A nanobody against a SapC family protein from Colwelliaceae

The target is a SapC family protein from Colwelliaceae, and the sequence shown may be only one of its domains. The binder is a nanobody of 125 residues, a single antibody domain that reaches its target mainly through three loops, CDR1 to CDR3. Residues are numbered sequentially along each chain.

Target sequence: MNIIPLSKHEHREYKVTSNTSFMHKRQFCEVNFSELRHAASNFPIFFIKDEATGQFCSVALFGLSADQNLFSHQDRWRAHYLPNASSEFPLYLLETADNSGKLSVFIDVDSQFVSTEEGQSLFELEGMNSEYLEQTLAQLRHNFEDEVATKEFLLVLLEKNLIKPWQVTLHFKDEKTHNIKGLYTIDELAFEQLSNNDIVELHQKDYLVAISAIIIAKEQMLSLVEIYNEQEDNAIIKINTCYK

Starting binder sequence: QVQLVESGGGSVQAGGSLRLSCAASGKTFSIFYVGWFRQAPGKEREGVAALITYPGTTYYADSVKGRFTVSLDNAKNTVYLQMNSLKPEDTALYYCAAKDGGFRGTLTQLTMDYWGQGTQVTVSA

A model of the two together, with the target as the first chain:
Amino acid sequence: MNIIPLSKHEHREYKVTSNTSFMHKRQFCEVNFSELRHAASNFPIFFIKDEATGQFCSVALFGLSADQNLFSHQDRWRAHYLPNASSEFPLYLLETADNSGKLSVFIDVDSQFVSTEEGQSLFELEGMNSEYLEQTLAQLRHNFEDEVATKEFLLVLLEKNLIKPWQVTLHFKDEKTHNIKGLYTIDELAFEQLSNNDIVELHQKDYLVAISAIIIAKEQMLSLVEIYNEQEDNAIIKINTCYK
Amino acid sequence: QVQLVESGGGSVQAGGSLRLSCAASGKTFSIFYVGWFRQAPGKEREGVAALITYPGTTYYADSVKGRFTVSLDNAKNTVYLQMNSLKPEDTALYYCAAKDGGFRGTLTQLTMDYWGQGTQVTVSA
Repeated sequence: MNIIPLSKHEHREYKVTSNTSFMHKRQFCEVNFSELRHAASNFPIFFIKDEATGQFCSVALFGLSADQNLFSHQDRWRAHYLPNASSEFPLYLLETADNSGKLSVFIDVDSQFVSTEEGQSLFELEGMNSEYLEQTLAQLRHNFEDEVATKEFLLVLLEKNLIKPWQVTLHFKDEKTHNIKGLYTIDELAFEQLSNNDIVELHQKDYLVAISAIIIAKEQMLSLVEIYNEQEDNAIIKINTCYK
Repeated sequence: QVQLVESGGGSVQAGGSLRLSCAASGKTFSIFYVGWFRQAPGKEREGVAALITYPGTTYYADSVKGRFTVSLDNAKNTVYLQMNSLKPEDTALYYCAAKDGGFRGTLTQLTMDYWGQGTQVTVSA
């Protein structure tokens, strides 16, 4: 890998193939605050915890086991919504190494989807940004801002004790079981017990819709099981959940 | 297919040092995030350290802060874990893992795309 600053002088002839195939084997995908409503209509939404820092992120669940994505079939995406995380590859918006807080656009020049021969041109012949690059840069900026909004949202949830561990046990026709571990969700009892002041704060921050979307999206687990059972002989016959 | 290969494990007395290596080979989209994990006997696998490959931002579990350092050699596609002031409780099977493509995520084993086979680290009292 070789992630370097994007340069119209060095990368004038570079082209990028649009490719989301890296999502097609992923069980989880990070979803940010602005997309929670759309993601919740397609996928279960949970939190996962950074094991070093204890910080959370919000994720869509695509599969019931590692390397499973039930929304990918024959390399085609089968959901109505495609998460924004798919739009960054192979371009990235990163802080510069000088710690100034300045953001620059970077490219992985070793990516198999970067070449001089096929895909969308990054630059016009005169060195001006292509329409593709301008659209991609706008999306990268939006995604960066949405990551900040997501961290702020999750910090408020933590401060109000609204996050709790959640585990799923799948029971198969052959009597085997499988546990999906490491998930967190909204503590619905804590949410119901919030003070009036807390509710007003969440409303003023536009967080109530997001919290409700995550709570409701847990029911999308049934949709995942239905998709799984259409494809597999050893069907899932029961789901148990456990709050730990 | 991407392969991650750990090396540099071994036995050392408490207070000693080891350097682990994680070499990546094969097809990748973009390896953006590399993490080190460990599993002690009878325990669950846990996150140890992580690196965002550019600009090289690092994260550490509280149990290893100040003792462990993660670094990257871009030319060799190799990530290192320098482990100093080793303690018996650091004894574990150490894994490297990586995220490929545009997913930046957190240091968690749930979102890693590639895993190494692991290398044993044993620290004697």

The site is mostly a surface of strands edged by loops, with one helix contributing Glu147. Nonpolar target residues such as Ile3, Phe28, Ile48 and Leu94 lie among acidic ones such as Glu30, Asp50 and Glu95. In the starting design, binder Phe32 and Tyr54 covered target Ile3 and Leu94, binder Arg104 formed salt bridges with target Glu88 and Glu147, and the backbone of binder Leu107 hydrogen-bonded to target Asp50 and Glu51. All structures and binding outcomes described here were computed by models; none was measured in an experiment.

The first trial made four changes: tyrosine 59 to methionine, arginine 104 to isoleucine, glycine 105 to proline and threonine 111 to proline. Model output for this set: strongly impaired binding to the target, so the starting design remained the working design. Arg104 had held its two salt bridges, and the backbone of Gly105 had hydrogen-bonded to target Glu30. No reliable placement was predicted for the variant. Uncharged isoleucine cannot replace a salt bridge, which may have contributed, but the four changes were not separated.

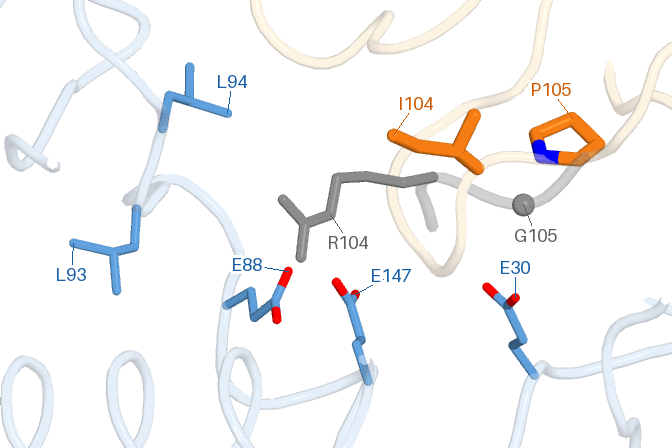
Arginine 104 to isoleucine and glycine 105 to proline, laid onto the earlier design's pose near target Glu30, Glu88, Leu93, Leu94 and Glu147; old side chains are gray, new ones orange and target residues blue. Only one of the repeated predictions is pictured each time, with dashes for its possible hydrogen bonds; a bond that most other predictions lack is treated as absent in the text.

The second trial made one change in CDR3, leucine 107 to lysine. Built from the working design, the variant was predicted to be a far weaker binder, and it was set aside. Leu107 had met target Asp50 and Glu51 through its backbone, which lysine also possesses. With no dependable pose for the variant, the contacts do not explain the size of the loss.

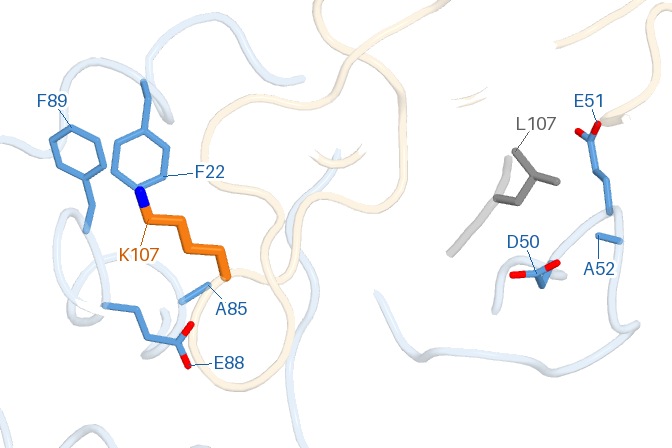
Leucine 107 to lysine, laid onto the earlier design's pose, with target Phe22, Asp50, Glu51, Ala52, Ala85, Glu88 and Phe89.

The third trial combined threonine 57 to arginine, aspartate 100 to threonine and glycine 105 to valine. It would seem that this set leaves predicted affinity for the target much lower, and the working design stood. Thr57 had no steady contact, while the backbones of Asp100 and Gly105 had hydrogen-bonded to target Arg26 and Glu30. The variant's own contacts could not be read with confidence. Losing a negative charge near Arg26 may have hurt, though no single change can be blamed.

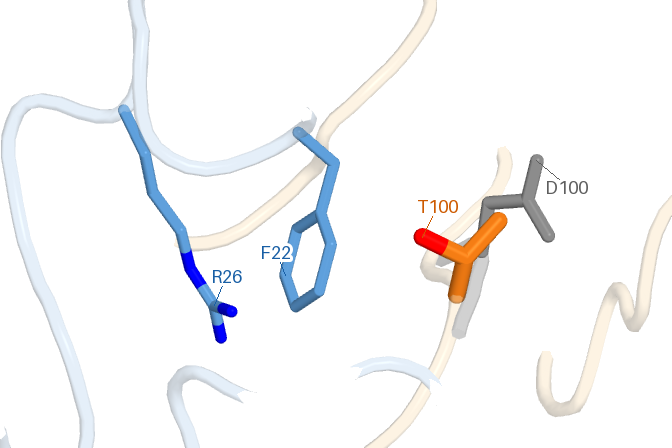
Aspartate 100 to threonine, with target Phe22 and Arg26.

The fourth trial changed proline 55 to asparagine, threonine 57 to arginine and phenylalanine 103 to tyrosine. Model output for this set: improved binding to the target, and all three were carried forward. Phe103 had only grazed target Glu30; Tyr103 hydrogen-bonded to target Glu88 and packed against Glu88, Tyr92 and Leu94. Arg57 came near target Glu95 and Asn99, whereas Asn55 lost proline's contact with target Ala97. Tyrosine's hydroxyl probably helped by adding a polar contact to an aromatic ring, but the trial did not isolate it.

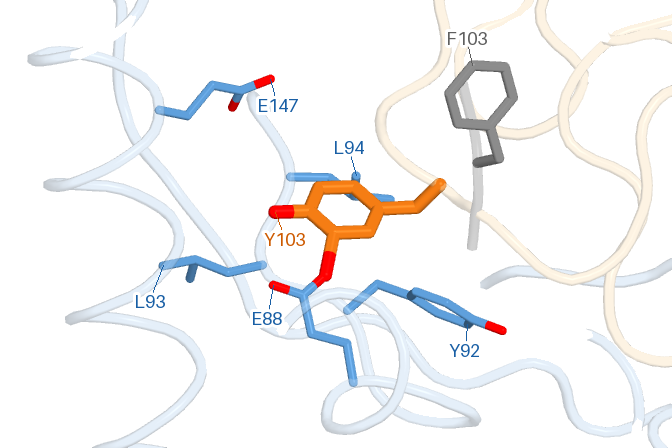
Phenylalanine 103 to tyrosine, with the old binder laid onto the new pose, near target Glu88, Tyr92, Leu93, Leu94 and Glu147.

The fifth trial changed serine 30 to aspartate, phenylalanine 32 to leucine, arginine 57 back to threonine and arginine 104 to glutamate. The variant was predicted to be much the weaker binder, so the working design was kept. Ser30 had hydrogen-bonded to target Tyr92 and Asp108, Phe32 had packed on Ile3, Tyr92 and Leu94, and Arg104 had bridged to Glu147. The variant yielded no trustworthy pose. A likely factor is that two of the new side chains placed negative charge where the target is already acidic.

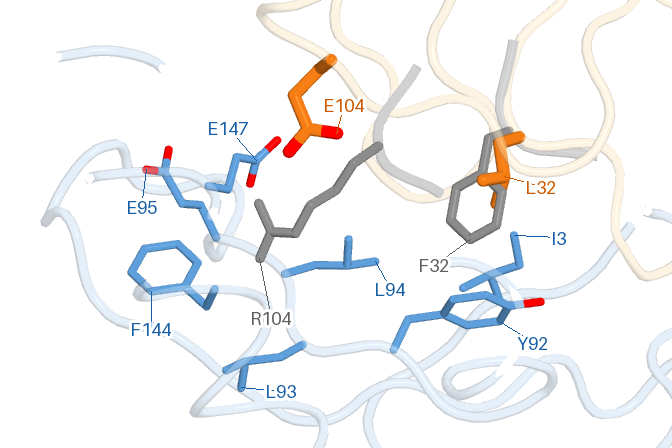
Arginine 104 to glutamate and phenylalanine 32 to leucine, laid onto the earlier design's pose, with target Ile3, Tyr92, Leu93, Leu94, Glu95, Phe144 and Glu147.

The sixth trial changed tyrosine 103 to arginine, threonine 106 to asparagine and leucine 110 to glutamate. It would seem that the set leaves predicted affinity far lower; nothing was carried forward. Tyr103 had its contacts with target Glu88, Tyr92 and Leu94, Thr106 hydrogen-bonded to Glu30 and packed on Asp50 and Cys57, and Leu110 packed on Phe28 and Gly182. How the variant would sit remained unclear. A charged glutamate in place of leucine beside Phe28 is one plausible cause among three.

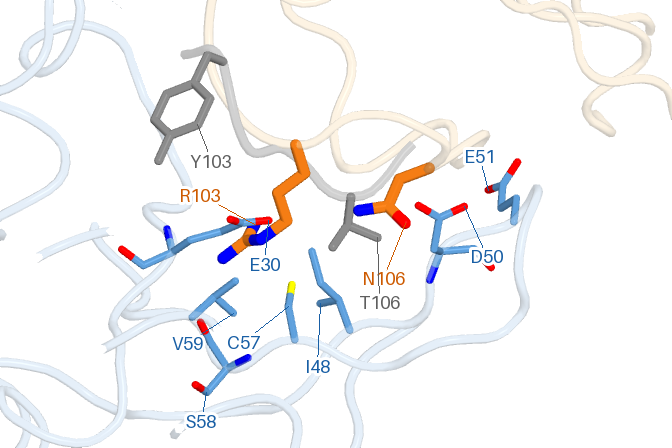
Threonine 106 to asparagine and tyrosine 103 to arginine, laid onto the earlier design's pose, near target Glu30, Ile48, Asp50, Glu51, Cys57, Ser58 and Val59.

The seventh trial changed phenylalanine 29 to serine, tyrosine 103 to isoleucine and glycine 105 to valine. Model output for this set: strongly impaired binding to the target, leaving the working design in place. Phe29 had packed among target Asn19, Phe22, Phe89 and Phe113; Ser29 instead paired backbone to backbone with Asn2 and touched Asp110. Ile103 moved to Phe22, Met23, Arg26 and Cys29, losing tyrosine's hydrogen bond to Glu88, while Val105 made only slight contact with Glu30. Small, polar serine probably could not replace phenylalanine's packing, but the changes came together.

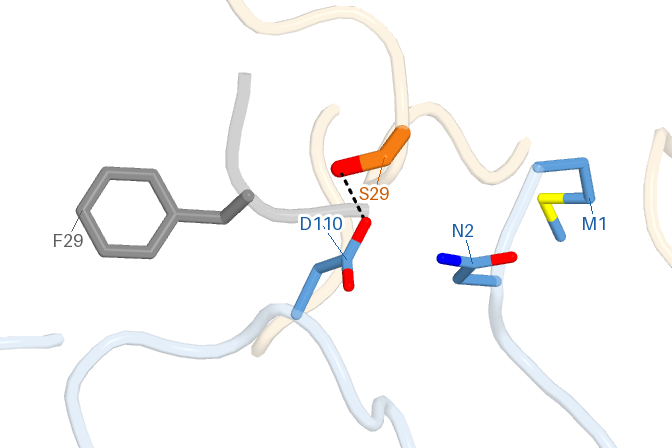
Phenylalanine 29 to serine, with the old binder laid onto the new pose, near target Met1, Asn2 and Asp110.

The eighth trial changed phenylalanine 29 to tryptophan, phenylalanine 32 to leucine, tyrosine 54 to serine and tyrosine 103 to phenylalanine. The variant was predicted to be the weaker binder and was not kept. Trp29 packed on target Met1 instead of the earlier aromatic cluster, Leu32 lost Tyr92, and Phe103 lost the hydrogen bond to Glu88. Tyr54 had packed on Ile3, Leu94 and Phe106 and hydrogen-bonded to the backbone of Glu95; Ser54 only grazed Leu94. Serine is probably too small to cover that patch, though its share of the loss is unknown.

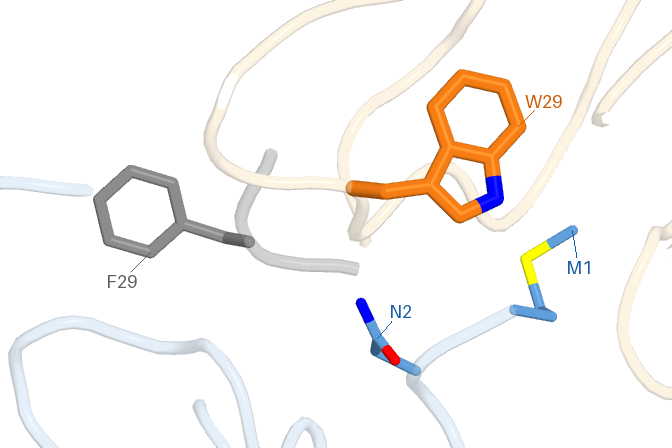
Phenylalanine 29 to tryptophan, with the old binder laid onto the new pose, near target Met1 and Asn2.

The ninth trial changed threonine 53 to leucine, glycine 102 to tyrosine, glycine 105 to valine and threonine 106 to valine. It would seem that this set leaves predicted affinity for the target higher, and all four joined the working design. Leu53 kept threonine's contact with target Met1. Tyr102 packed on Leu94, and Val105 on Ile48, Asp50 and Cys57, where the glycines had offered little. Val106 gave up threonine's hydrogen bonds to Glu30 but gained one from its backbone to Asp50. The larger side chains at 102 and 105 may have helped by covering more of the surface.

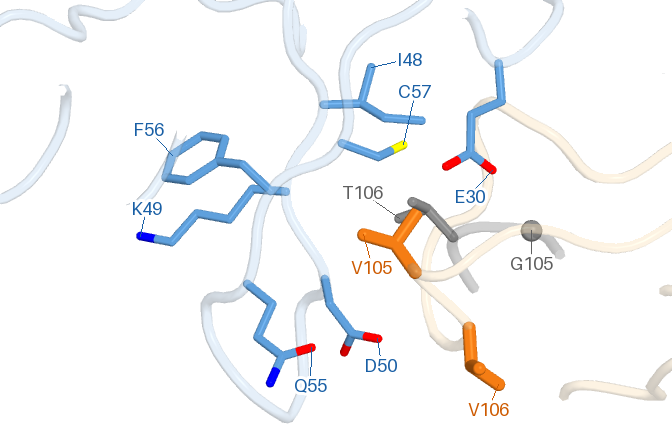
Threonine 106 to valine and glycine 105 to valine, with target Glu30, Ile48, Lys49, Asp50, Gln55, Phe56 and Cys57.

The tenth trial changed phenylalanine 29 to serine, phenylalanine 32 to glycine, arginine 104 to tryptophan and glutamine 109 to glutamate. Model output for this set: strongly impaired binding to the target, and the working design was unchanged. Phe32 had covered target Ile3, Tyr92 and Leu94, and Arg104 now formed its salt bridge with Glu30; Phe29 and Gln109 had only slight contacts. The variant's placement was too uncertain to compare. Glycine has no side chain to cover phenylalanine's nonpolar neighbors, a probable but unisolated weakness.

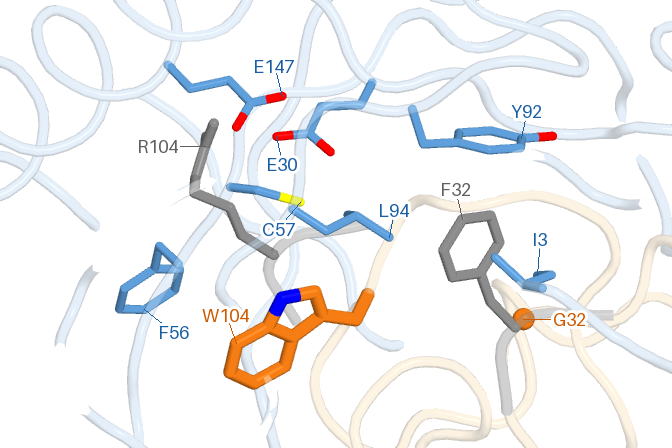
Arginine 104 to tryptophan and phenylalanine 32 to glycine, laid onto the earlier design's pose, near target Ile3, Glu30, Phe56, Cys57, Tyr92, Leu94 and Glu147.

The eleventh trial changed tyrosine 54 to tryptophan, tyrosine 103 to glutamate, arginine 104 to threonine and leucine 107 to proline. The variant was predicted to be a far weaker binder, so none of it was retained. Tyr54 and Tyr103 had hydrogen-bonded to the backbones of target Glu95 and Phe28, Arg104 had bridged to Glu30, and Leu107 had paired with Glu51 backbone to backbone. No settled pose emerged. Proline lacks the backbone N–H of other residues, which may have disturbed that pairing, but three other changes accompanied it.

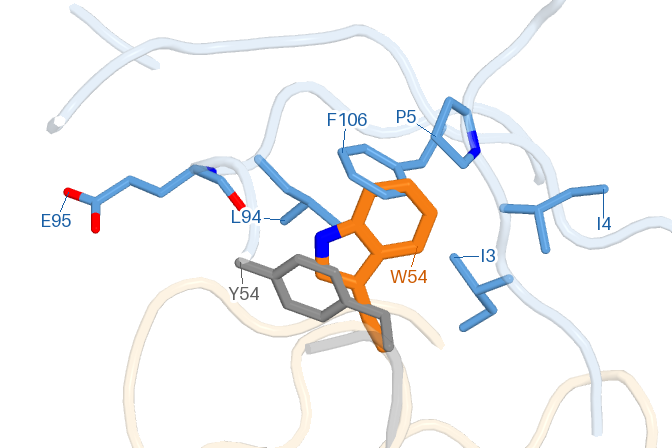
Tyrosine 54 to tryptophan, laid onto the earlier design's pose, with target Ile3, Ile4, Pro5, Leu94, Glu95 and Phe106.

The twelfth trial made one change in CDR2, isoleucine 52 to leucine. It would seem that this change leaves predicted affinity for the target higher, and it was carried forward. Neither side chain had a steady contact with the target. Elsewhere, binder Thr108 gained packing on target Ile48 while Phe32 lost Leu94. These small shifts do not clearly explain the gain.

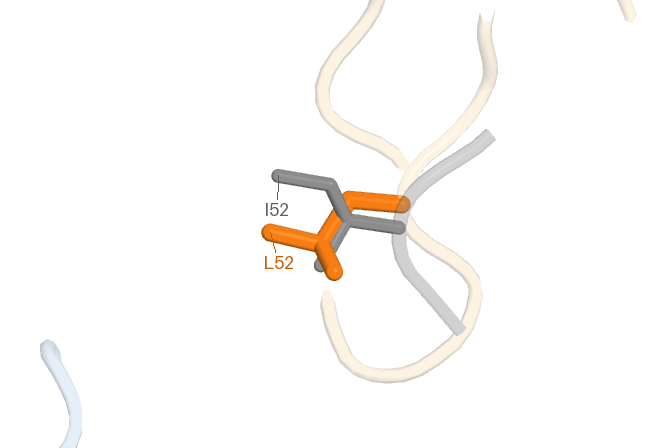
Isoleucine 52 to leucine, with no target residue close enough to be drawn.

The thirteenth trial changed phenylalanine 29 to serine, leucine 53 to threonine and tyrosine 103 to glutamate. Model output for this set: impaired binding to the target, and the working design held. Thr53 still packed on target Met1, and Ser29 again met Asn2 and Asp110. Glu103 gained a salt bridge with Arg26 but lost tyrosine's hydrogen bond to the backbone of Phe28. It also lay close to Glu30, whose like charge may have offset the new attraction.

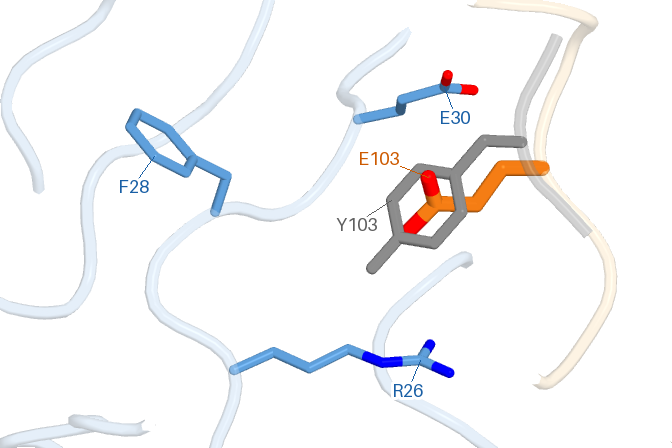
Tyrosine 103 to glutamate, with target Arg26, Phe28 and Glu30.

The fourteenth trial changed tyrosine 102 to methionine, glutamine 109 to methionine and leucine 110 to arginine. The variant was predicted to be much the weaker binder and was dropped. The whole binder shifted on the target. Met102 left Tyr92 and Leu94 for Phe22, Met23, Cys29 and Ala85, Arg110 settled against Phe28 and Lys181, and Arg104 lost its salt bridge with Glu30. Two positive charges near each other, Arg110 and target Lys181, may have been unfavorable, although the shift prevents a firm assignment.

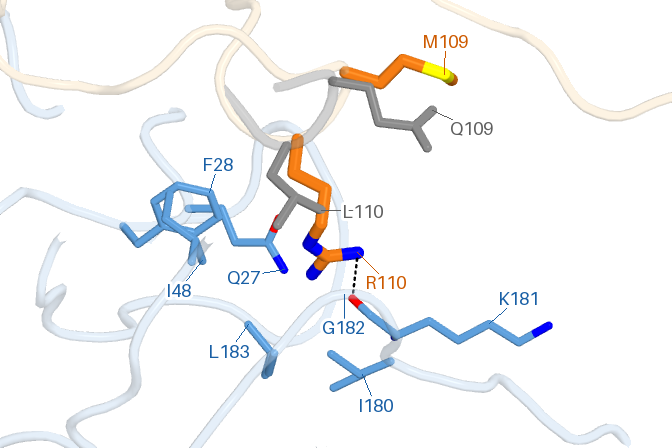
Leucine 110 to arginine and glutamine 109 to methionine, with target Gln27, Phe28, Ile48, Ile180, Lys181, Gly182 and Leu183.

The fifteenth trial changed phenylalanine 29 to isoleucine, phenylalanine 32 to glutamine, tyrosine 102 to asparagine and threonine 108 to lysine. It would seem that the set leaves predicted affinity far lower, so the working design remained. Phe32 had packed on target Ile3 and Tyr92, Tyr102 on Tyr92 and Leu94, and Thr108 on Ile48; Phe29 barely reached Met1. The variant could not be placed reliably. Replacing two aromatic rings with polar amides probably suited this nonpolar patch poorly, but the effects were not separated.

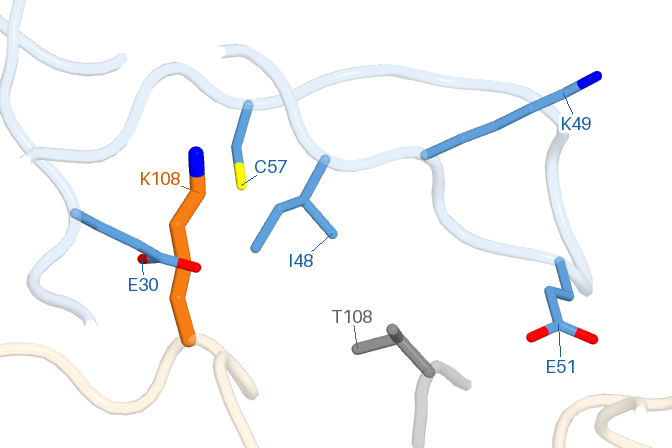
Threonine 108 to lysine, laid onto the earlier design's pose, with target Glu30, Ile48, Lys49, Glu51 and Cys57.

The sixteenth trial changed threonine 28 to alanine, asparagine 55 to threonine and arginine 104 to aspartate. Model output for this set: strongly impaired binding to the target, and it was not adopted. Thr55 kept asparagine's packing on target Ala97, and Thr28 had made only slight contact with Asp110. Arg104 had bridged to both Glu30 and Glu147 and hydrogen-bonded to Asn32; Asp104 instead put a negative charge near those two glutamates. That reversal is the likeliest reason, though not an isolated one.

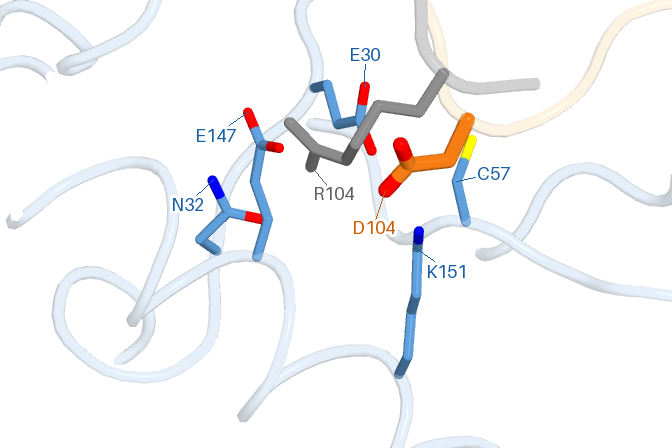
Arginine 104 to aspartate, with target Glu30, Asn32, Cys57, Glu147 and Lys151.

The best design overall was the one produced by the twelfth trial, predicted to bind far better than the starting design. In its computed structure, Arg57 also forms a salt bridge with target Glu95.

Final binder sequence: QVQLVESGGGSVQAGGSLRLSCAASGKTFSIFYVGWFRQAPGKEREGVAALLLYNGRTYYADSVKGRFTVSLDNAKNTVYLQMNSLKPEDTALYYCAAKDGYYRVVLTQLTMDYWGQGTQVTVSA

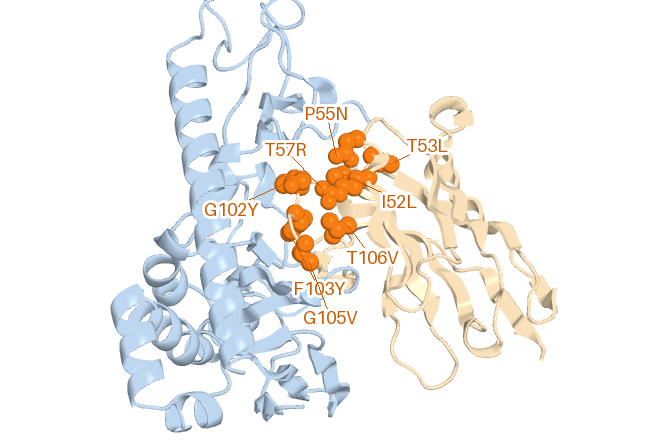
The whole final complex, with the target in pale blue, the binder in pale orange and the side chains that differ from the start shown as orange spheres.

Taken together, the predictions favor a binder that covers the target's nonpolar strand residues and answers its acidic ones with positive charge. Aromatic side chains suit positions 32, 54 and 102, which face Ile3, Tyr92, Leu94 and Phe106; smaller or more polar replacements there appeared only in weaker sets. Position 104 favors arginine, between Glu30 and Glu147: every replacement tried, whether acidic or uncharged, came in a set that lost, always with other changes. Tyrosine is favored at 103, valine at 105 and leucine at 110, but valine 105 also appeared in two losing sets, so its value may depend on its surroundings. Leucine is best kept at 107, where lysine alone was costly, and leucine at 52 helped alone without touching the target. What the predictions advise against is added negative charge near Glu30, Asp108 and Glu147, charged side chains at 110, and proline at 105 or 107, the last with less certainty because it was never tried alone.